# A nanobody against PurS, swap by swap

The starting design was a 125-residue nanobody (VHH) modelled against a strand and a neighbouring helix of PurS, a phosphoribosylformylglycinamidine synthase subunit from Thermoplasmata.

Starting design: QVQLVESGGGVVQTGDSLMLSCTVSGHISDSSVKGWFRQTPRKQREFVAAILSLSDKIIYGNSVKGRFTVSRDNAKNMVYLRMNSLKPEDTAVYFCAVREWSSLTPESMADADYWGQGTQVTVSS

Target: MLKAKVEVRLKKGVVDPEGKNITKALHLLHFNEVKEVKVAKVFEIFIADEKKEEAMKKVDEMCKKLLANPVINEYSISIEEIHD

Backbone model:
């Protein structure tokens, strides 16, 4: 079985309203040392009956078609074999 | 830790070809972008070429289009730069760079996560 870890984040320069609101809330909770919060999504995708090279291609397509918006996002994919 | 080691630099004549190699050791994302920059003492670091690990999507700097070819070997975790029709203007220290994120632009590669030590290429007249 393969496990694909996909991290999706905003590209540099794209506004992160959720991160900005979290920063404000943390300041209200007295964490004034916080400079910035940036929000990302992590997907753990479990793939059966596939070789790593083919899984890499399929996961990249999942990112392009669903998991990320290529205009505002960038993503990182790491695939490992896990014990069945 | 991730380390990048360039090799294949040297002294060549105008019109010659040369191939640079970069070995990437350590764990990096499978979606990495691998590429090359070059630096002369009088100029800012210049983007040369980059290639995605997951596809054959490639970008080249304007000054090297048609003369240089970037390629990769994912099994060996290597990236290559084949430099043809070399000119004295190509004389520089060439740096390997790796970015663990999917964006493929000269600007994104300038913000690479890992950089090599560089290899000197000298092109004589």
């Amino acid at each position: 079985m393969l496990k694909a870890k996909v991290e999706v984040r905003l590209k540099k320069g794209v506004v992160d309203p959720e991160g900005k609101n979290i920063t404000k809330a943390l300041h209200l909770l007295h964490f004034n040392e916080v400079k910035e919060v940036k929000v990302a999504k992590v997907f753990e995708i479990f793939i059966a009956d596939e070789k790593k090279e083919e899984a890499m291609k399929k996961v990249d397509e999942m990112c392009k078609k669903l998991l990320a918006n290529p205009v505002i996002n960038e993503y990182s994919i790491s695939i490992e074999e896990i014990h069945d | 830790q991730v380390q990048l080691v360039e090799s294949g630099g040297g002294v060549v004549q105008t019109g010659d070809s040369l191939m640079l190699s970069c070995t990437v050791s350590g764990h990096i994302s499978d979606s990495s972008v691998k590429g090359w920059f070059r630096q002369t003492p009088r100029k800012q670091r210049e983007f040369v070429a980059a290639i995605l690990s997951l596809s054959d999507k490639i970008i080249y700097g304007n000054s090297v289009k048609g003369r240089f070819t970037v390629s990769r070997d994912n099994a060996k975790n290597m990236v290559y730069l084949r430099m043809n029709s070399l000119k004295p203007e190509d004389t520089a220290v060439y740096f390997c760079a790796v970015r663990e994120w999917s964006s493929l632009t000269p600007e994104s590669m300038a913000d690479a996560d890992y950089w090599g030590q560089g290899t000197q290429v000298t092109v004589s007249s």

Numbering here is sequential along each chain, not an antibody scheme. In the binder's CDR1, D30 formed a salt bridge with target K52, and both D30 and S31 made backbone hydrogen bonds with target I77. L54 in CDR2 rested on the helix. In CDR3, W101 lay across the target's strands, S102 hydrogen-bonded to target Y75, and R99 and S103 engaged target E74.

All the structures and effects described here are model predictions, and none has been tested experimentally.

## CDR1 and CDR3 along the target strand

Introducing S29→R/S31→P/S102→P into the binder decreased its predicted affinity, and the candidate could not be placed reliably. Binder S31 and S102 had paired backbone to backbone with target I77 and Y75. Proline lacks an amide hydrogen and restricts the backbone, so it may have disrupted that pairing, although no swap was isolated.

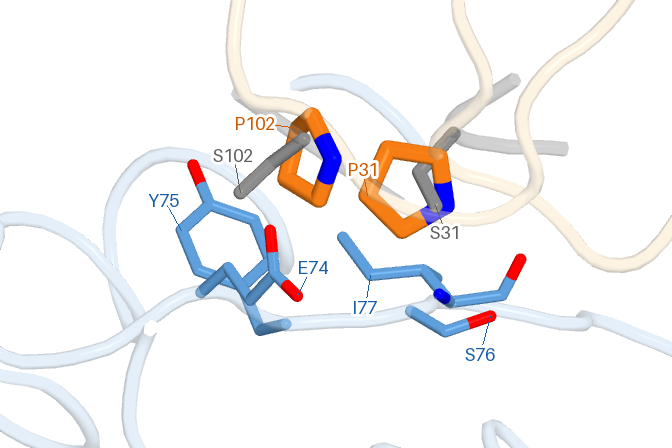
S31→P/S102→P laid onto the earlier pose, with old side chains gray, new ones orange and target E74, Y75, S76 and I77 blue. Here and below, any dashes link polar atoms that lie close in one sampled model; the discussion ignores those that don't recur across predictions.

In the D30→N/S31→G/W101→Y variant, the modelled interaction was weakened and the pose was uncertain. Asparagine removed the charge that had paired with target K52, glycine removed a side chain beside target S76 and I77, and tyrosine offered a smaller ring to the surface W101 had covered. Any of these could have contributed.

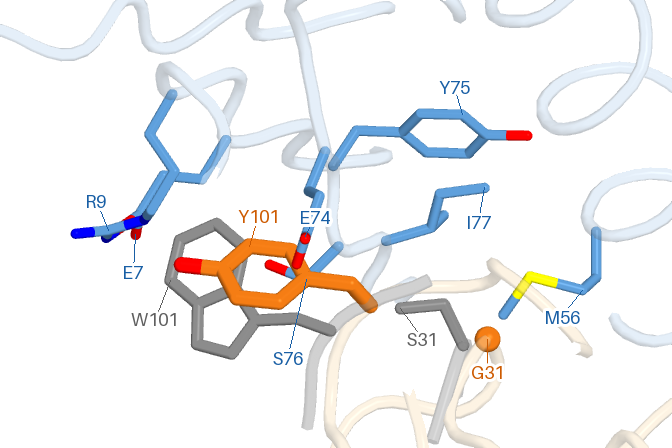
W101→Y and S31→G with target E7, R9, M56 and E74 through I77.

Consider S31→Y, which on its own worsened predicted binding. The serine had fitted against target S76 and I77 and hydrogen-bonded to the I77 backbone. A bulky ring may have been hard to accommodate in this otherwise unchanged binder, but there was no dependable pose to confirm it.

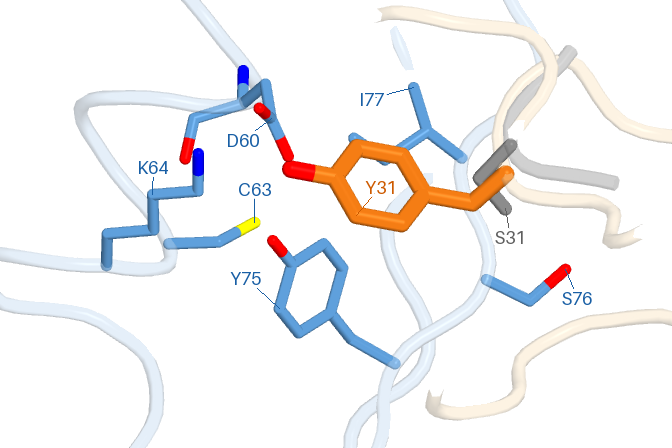
S31→Y laid onto the earlier pose, near target D60, K64, Y75, S76 and I77.

The S29→I/D30→V/S102→A variant was a weaker predicted binder than the incumbent, still the starting design, and had no settled pose. Binder S29 had only grazed the strand, but D30 and S102 had made polar contacts with target K52 and Y75 that hydrocarbon side chains could not reproduce.

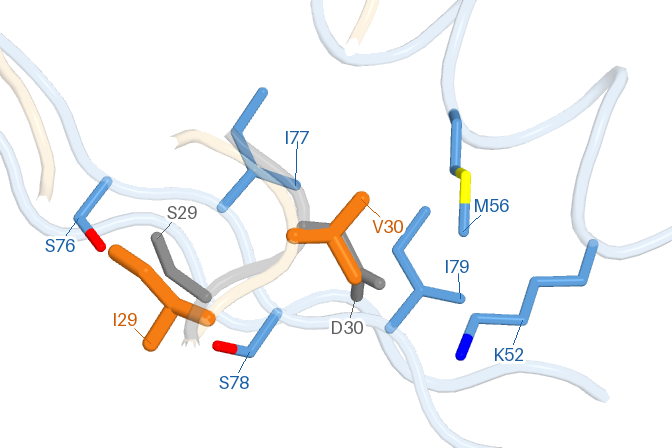
D30→V and S29→I overlaid on the earlier pose, with target K52, M56 and S76 through I79.

The computed consequence of S53→A/W101→F/S102→A was weakened binding, again without a trustworthy pose. Binder S53 had made no steady contact, whereas W101 had spanned target E7, R9, E74, Y75 and S76. The smaller ring and the missing S102 hydroxyl were therefore plausible causes, though they could not be separated.

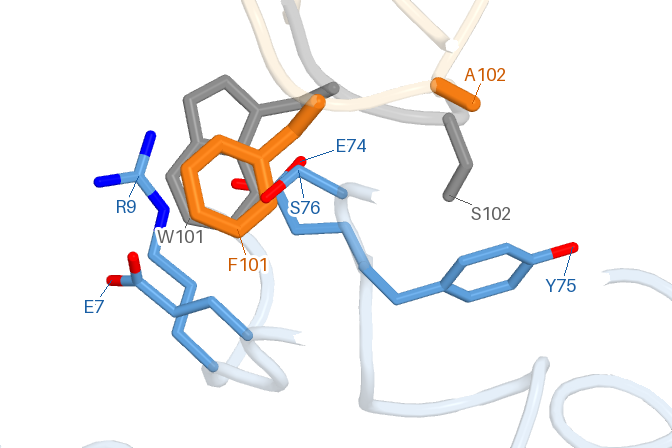
W101→F and S102→A beside target E7, R9, E74, Y75 and S76.

Introducing S29→E/L54→K/S102→G lowered the expected affinity and left the placement unresolved. Binder L54 had leaned on target M56 and D60. Lysine might in principle pair with that aspartate, but any benefit was apparently outweighed in a candidate that also added charge at position 29 and stripped position 102 of its side chain.

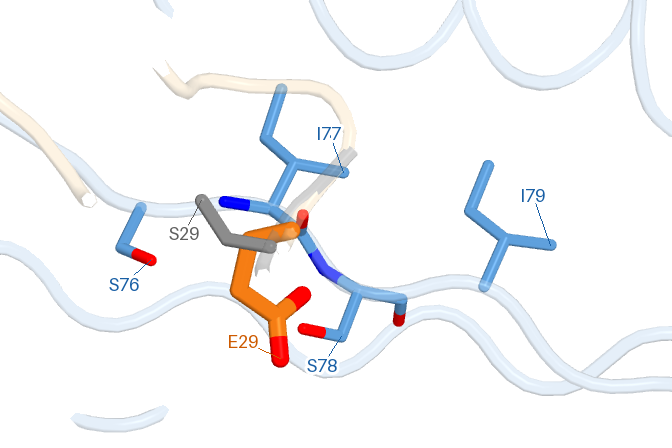
S29→E laid onto the earlier pose beside target S76 through I79.

In the S31→R/R99→Q/S102→D variant, the predicted interaction was weakened, and no reliable pose emerged. Glutamine would relieve the like-charge approach of binder R99 to target R9, but also forfeit its salt bridge with target E74. Aspartate at 102 added negative charge near that same glutamate, which may have compounded the loss. The starting design remained the incumbent.

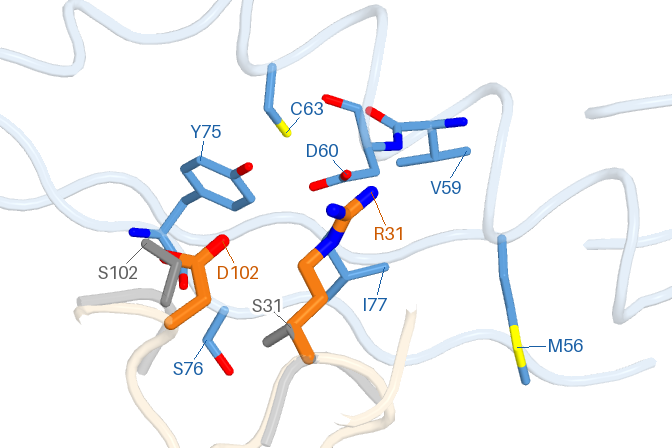
S31→R and S102→D overlaid on the earlier pose, with target M56, D60 and Y75 through I77.

## CDR1, its neighbours and the target helix

Consider S29→N/S31→Y/L52→S, which improved predicted binding and became the incumbent. Binder Y31 gave up the serine's strand contacts and settled against M56 on the target helix, a good hydrophobic partner for a ring. N29 still only brushed the strand, and binder position 52 made no steady contact before or after. Elsewhere, binder S103 gained packing against target E74, while D30 and E100 lost their backbone bonds to target I77 and S76.

Since S31→Y alone had fared worse, one or both companion swaps mattered, perhaps by letting the loops shift to accommodate the ring.

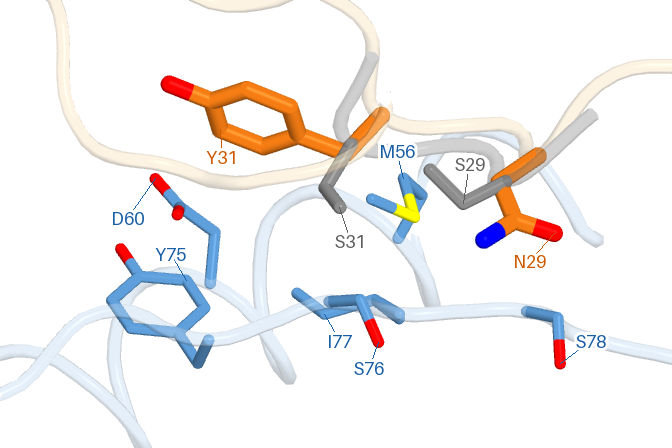
S31→Y and S29→N with target M56, D60 and Y75 through S78.

The D30→R variant was predicted to be a far weaker binder than the new incumbent and could not be positioned with confidence. The aspartate had paired with target K52, touched M56 and hydrogen-bonded to the I79 backbone. Arginine presumably replaced attraction to the lysine with repulsion, besides needing more room.

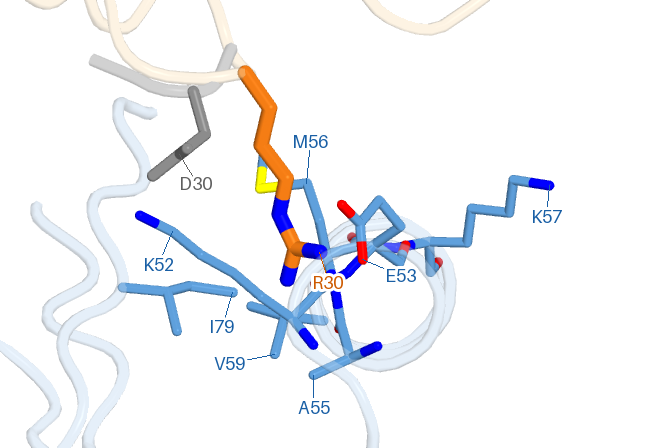
D30→R laid onto the earlier pose, near target K52, E53, M56 and I79.

The modelled consequence of D30→V/E100→Q/S102→G was greatly weakened binding, with no convincing pose. Binder E100 had only skimmed target Y75 and S76, so suspicion fell more on removing the D30 charge and the S102 hydroxyl. None of these swaps was kept.

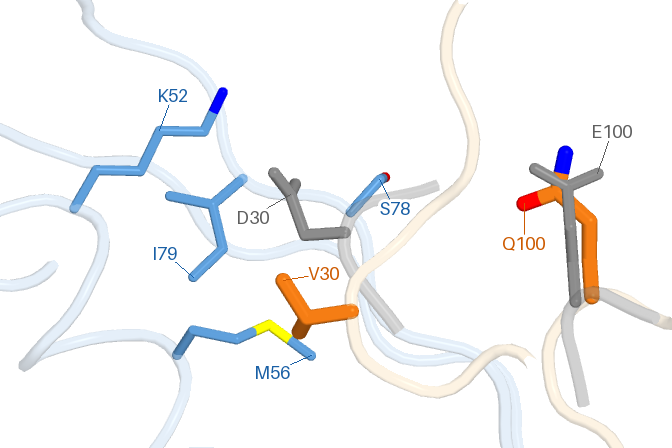
D30→V and E100→Q overlaid on the earlier pose, with target K52, M56, S78 and I79.

Introducing S32→N/V33→A/S53→A increased the predicted affinity, and all three swaps were carried forward. None of these positions held a steady target contact before or after. Binder Y31, however, gained a hydrogen bond to target D60 and packing against D60 and Y75, while binder D30 and S103 lost their packing against target M56 and E74. The swaps probably acted indirectly, reshaping the loops so that the tyrosine sat better, but their individual shares were unknown.

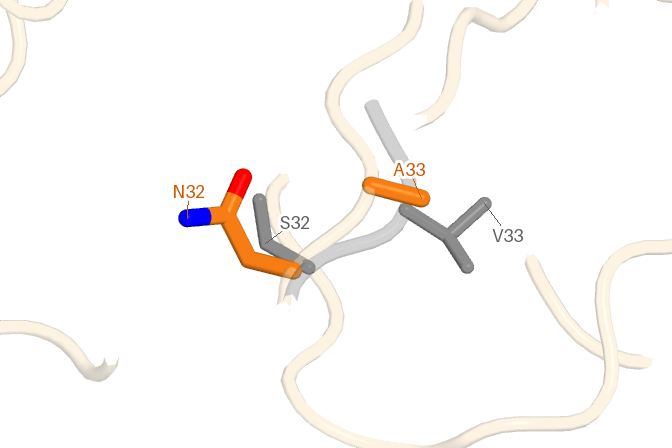
S32→N and V33→A, with no target residue close enough to be drawn.

## CDR3 around target E74

In the S103→A variant, the computed interaction was weakened. In this incumbent the serine only lightly touched target K11 and E74, and alanine did the same, so the contacts did not explain the loss. A hydroxyl may simply suit those charged neighbours better.

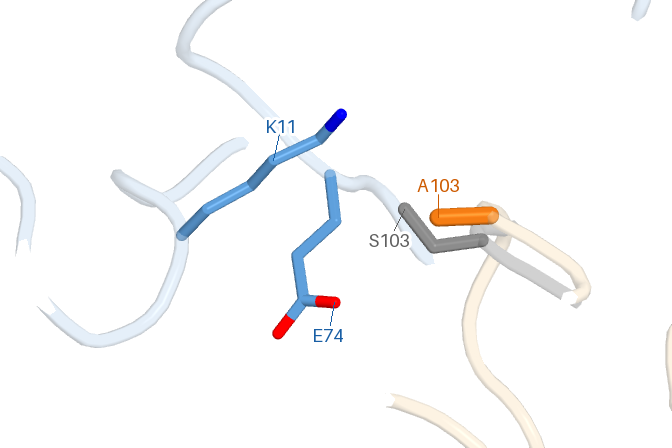
S103→A beside target K11 and E74.

Consider D30→Q/E100→Y/W101→E, which sharply worsened predicted binding and left no credible pose. Glutamine could not keep the salt bridge to target K52, and tyrosine added bulk at a marginal contact. Glutamate at 101 replaced a broad aromatic face with a negative charge near target E7 and E74, probably a poor trade even with target R9 nearby. The incumbent stood.

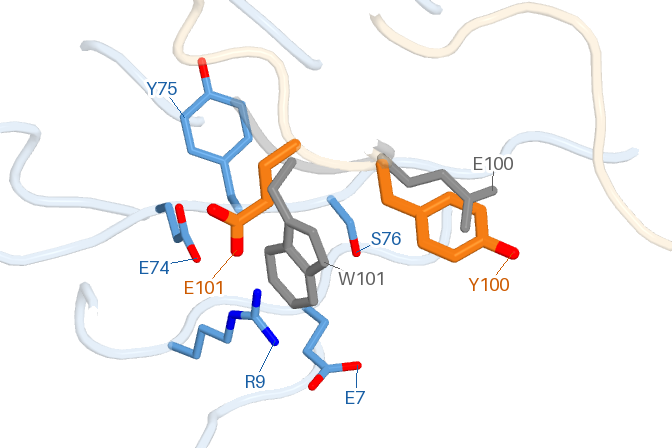
W101→E and E100→Y laid onto the earlier pose, with target E7, R9 and E74 through S76.

## CDR2 and the contacts across helix and strand

The S55→G variant was a stronger predicted binder than the incumbent and replaced it. Neither serine nor glycine held a steady target contact, but the adjacent binder D56 gained a salt bridge with target K64, and binder S103 regained its packing against target E74. Glycine allows backbone angles that other residues disfavour, which may have let CDR2 turn its aspartate toward the helix.

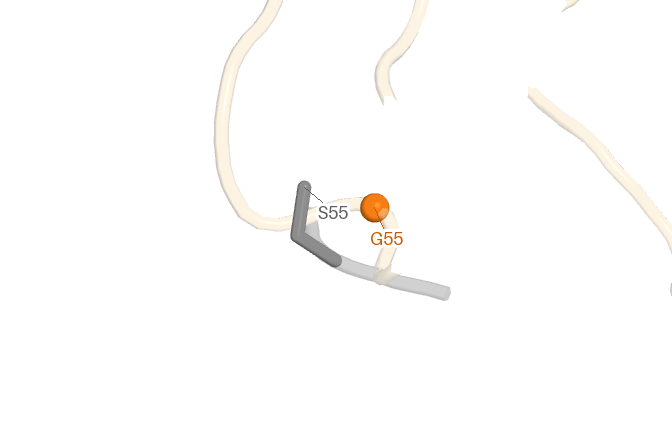
S55→G, with no target residue near enough to be shown.

The predicted consequence of S102→A was greatly weakened binding. Alanine kept the backbone pairing and packing with target Y75 but lost the serine's side-chain hydrogen bond to the Y75 backbone. Next door, binder S103 lost both its hydrogen bond and its packing with target E74. This single swap suggested that the S102 hydroxyl both gripped the strand and positioned its neighbour.

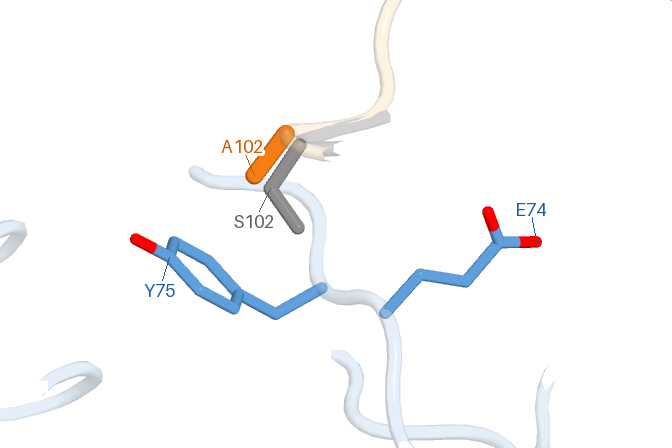
S102→A beside target E74 and Y75.

Introducing N29→K/D30→H/L54→P greatly decreased the modelled affinity. H30 lay against target I77 and S78 with no salt bridge to K52, while K29 and P54 only grazed target S78 and D60, where their predecessors had packed. Binder Y31 lost its hydrogen bond to target D60 and its packing against Y75. Backbone bonds formed from binder Y31 and E100 to target I77 and S76, but apparently could not compensate for the looser hold on the helix.

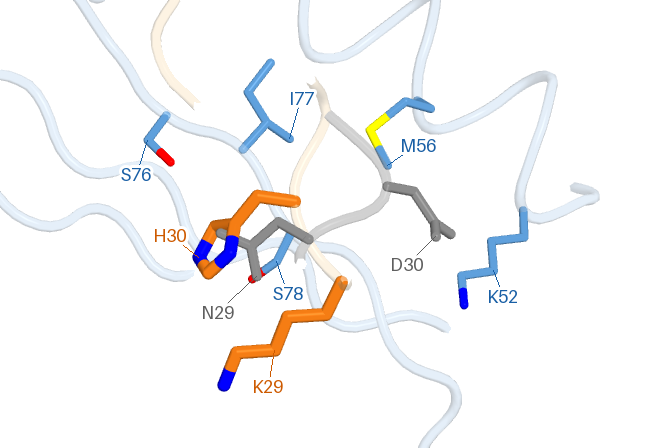
D30→H and N29→K with target K52, M56 and S76 through S78.

In the N29→I/S102→E/S103→F variant, the predicted interaction was much weakened. Isoleucine preserved the contact with target S78. E102 kept the backbone pairing with target Y75 but lacked the serine's additional hydrogen bond, and F103 left target E74 to rest against K11. The salt bridge from binder D56 to target K64 also disappeared. These polar losses seemed to outweigh new contacts from binder L54 to target K57 and from the E100 backbone to target S76.

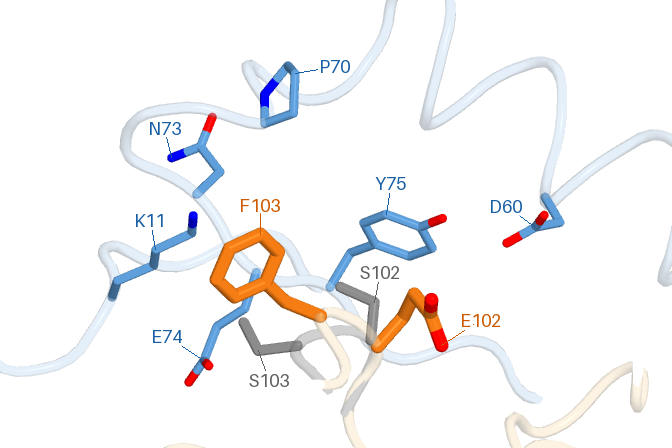
S102→E and S103→F with target K11, N73, E74 and Y75.

Consider D30→Y/Y31→V/S103→N, which made predicted binding far worse and yielded no dependable pose. Tyrosine at 30 lacked the charge for target K52. Valine was presumably too short to span target M56, D60, Y75 and I77 as Y31 had, and asparagine changed the side chain that had bonded to target E74. The damage could not be assigned to any one swap.

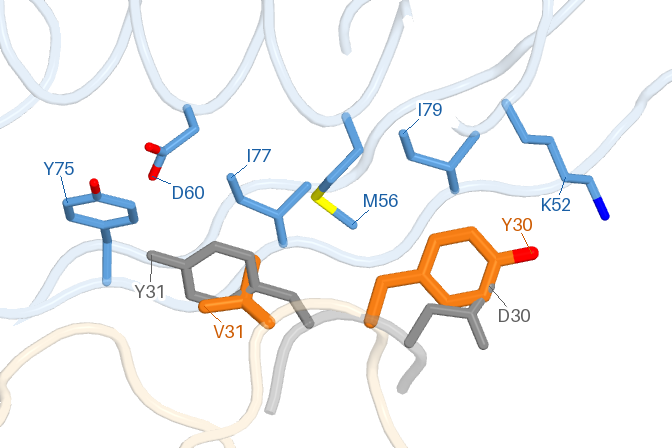
Y31→V and D30→Y with target K52, M56, D60, Y75, I77 and I79.

## The whole interface

The best design overall was the incumbent carrying S29→N/S31→Y/S32→N/V33→A/L52→S/S53→A/S55→G. It was predicted to bind far better than the start, and its interface was modelled with confidence.

Final design: QVQLVESGGGVVQTGDSLMLSCTVSGHINDYNAKGWFRQTPRKQREFVAAISALGDKIIYGNSVKGRFTVSRDNAKNMVYLRMNSLKPEDTAVYFCAVREWSSLTPESMADADYWGQGTQVTVSS

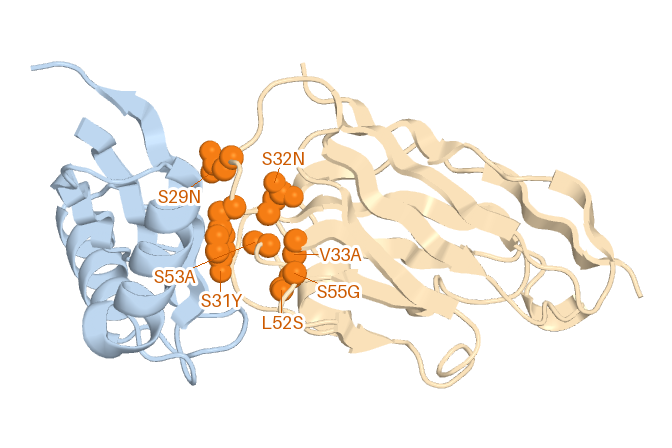
The final complex, with the target pale blue, the binder pale orange and side chains that differ from the start as orange spheres.

Along the target helix, the predictions favoured acidic binder residues opposite the lysines, with D30 facing K52 and D56 facing K64. They also favoured tyrosine at binder position 31, bridging helix and strand and hydrogen-bonding to target D60, though it paid off only in the company of other swaps. Binder L54 added packing against D60, and glycine at 55 helped without a steady contact of its own.

Along the strands, the predictions favoured small hydroxyl side chains at binder positions 102 and 103, facing target Y75 and E74. Single swaps supported both, especially S102. The broad ring of W101 and the salt bridge from R99 to target E74 also looked worth keeping, although neither was changed alone.

The changes to avoid, by these predictions, were removing or reversing the charge at binder position 30, replacing either of those CDR3 serines, and trading side-chain contacts for extra backbone pairing. The favoured route kept those anchors and adjusted the CDR1 and CDR2 residues around them.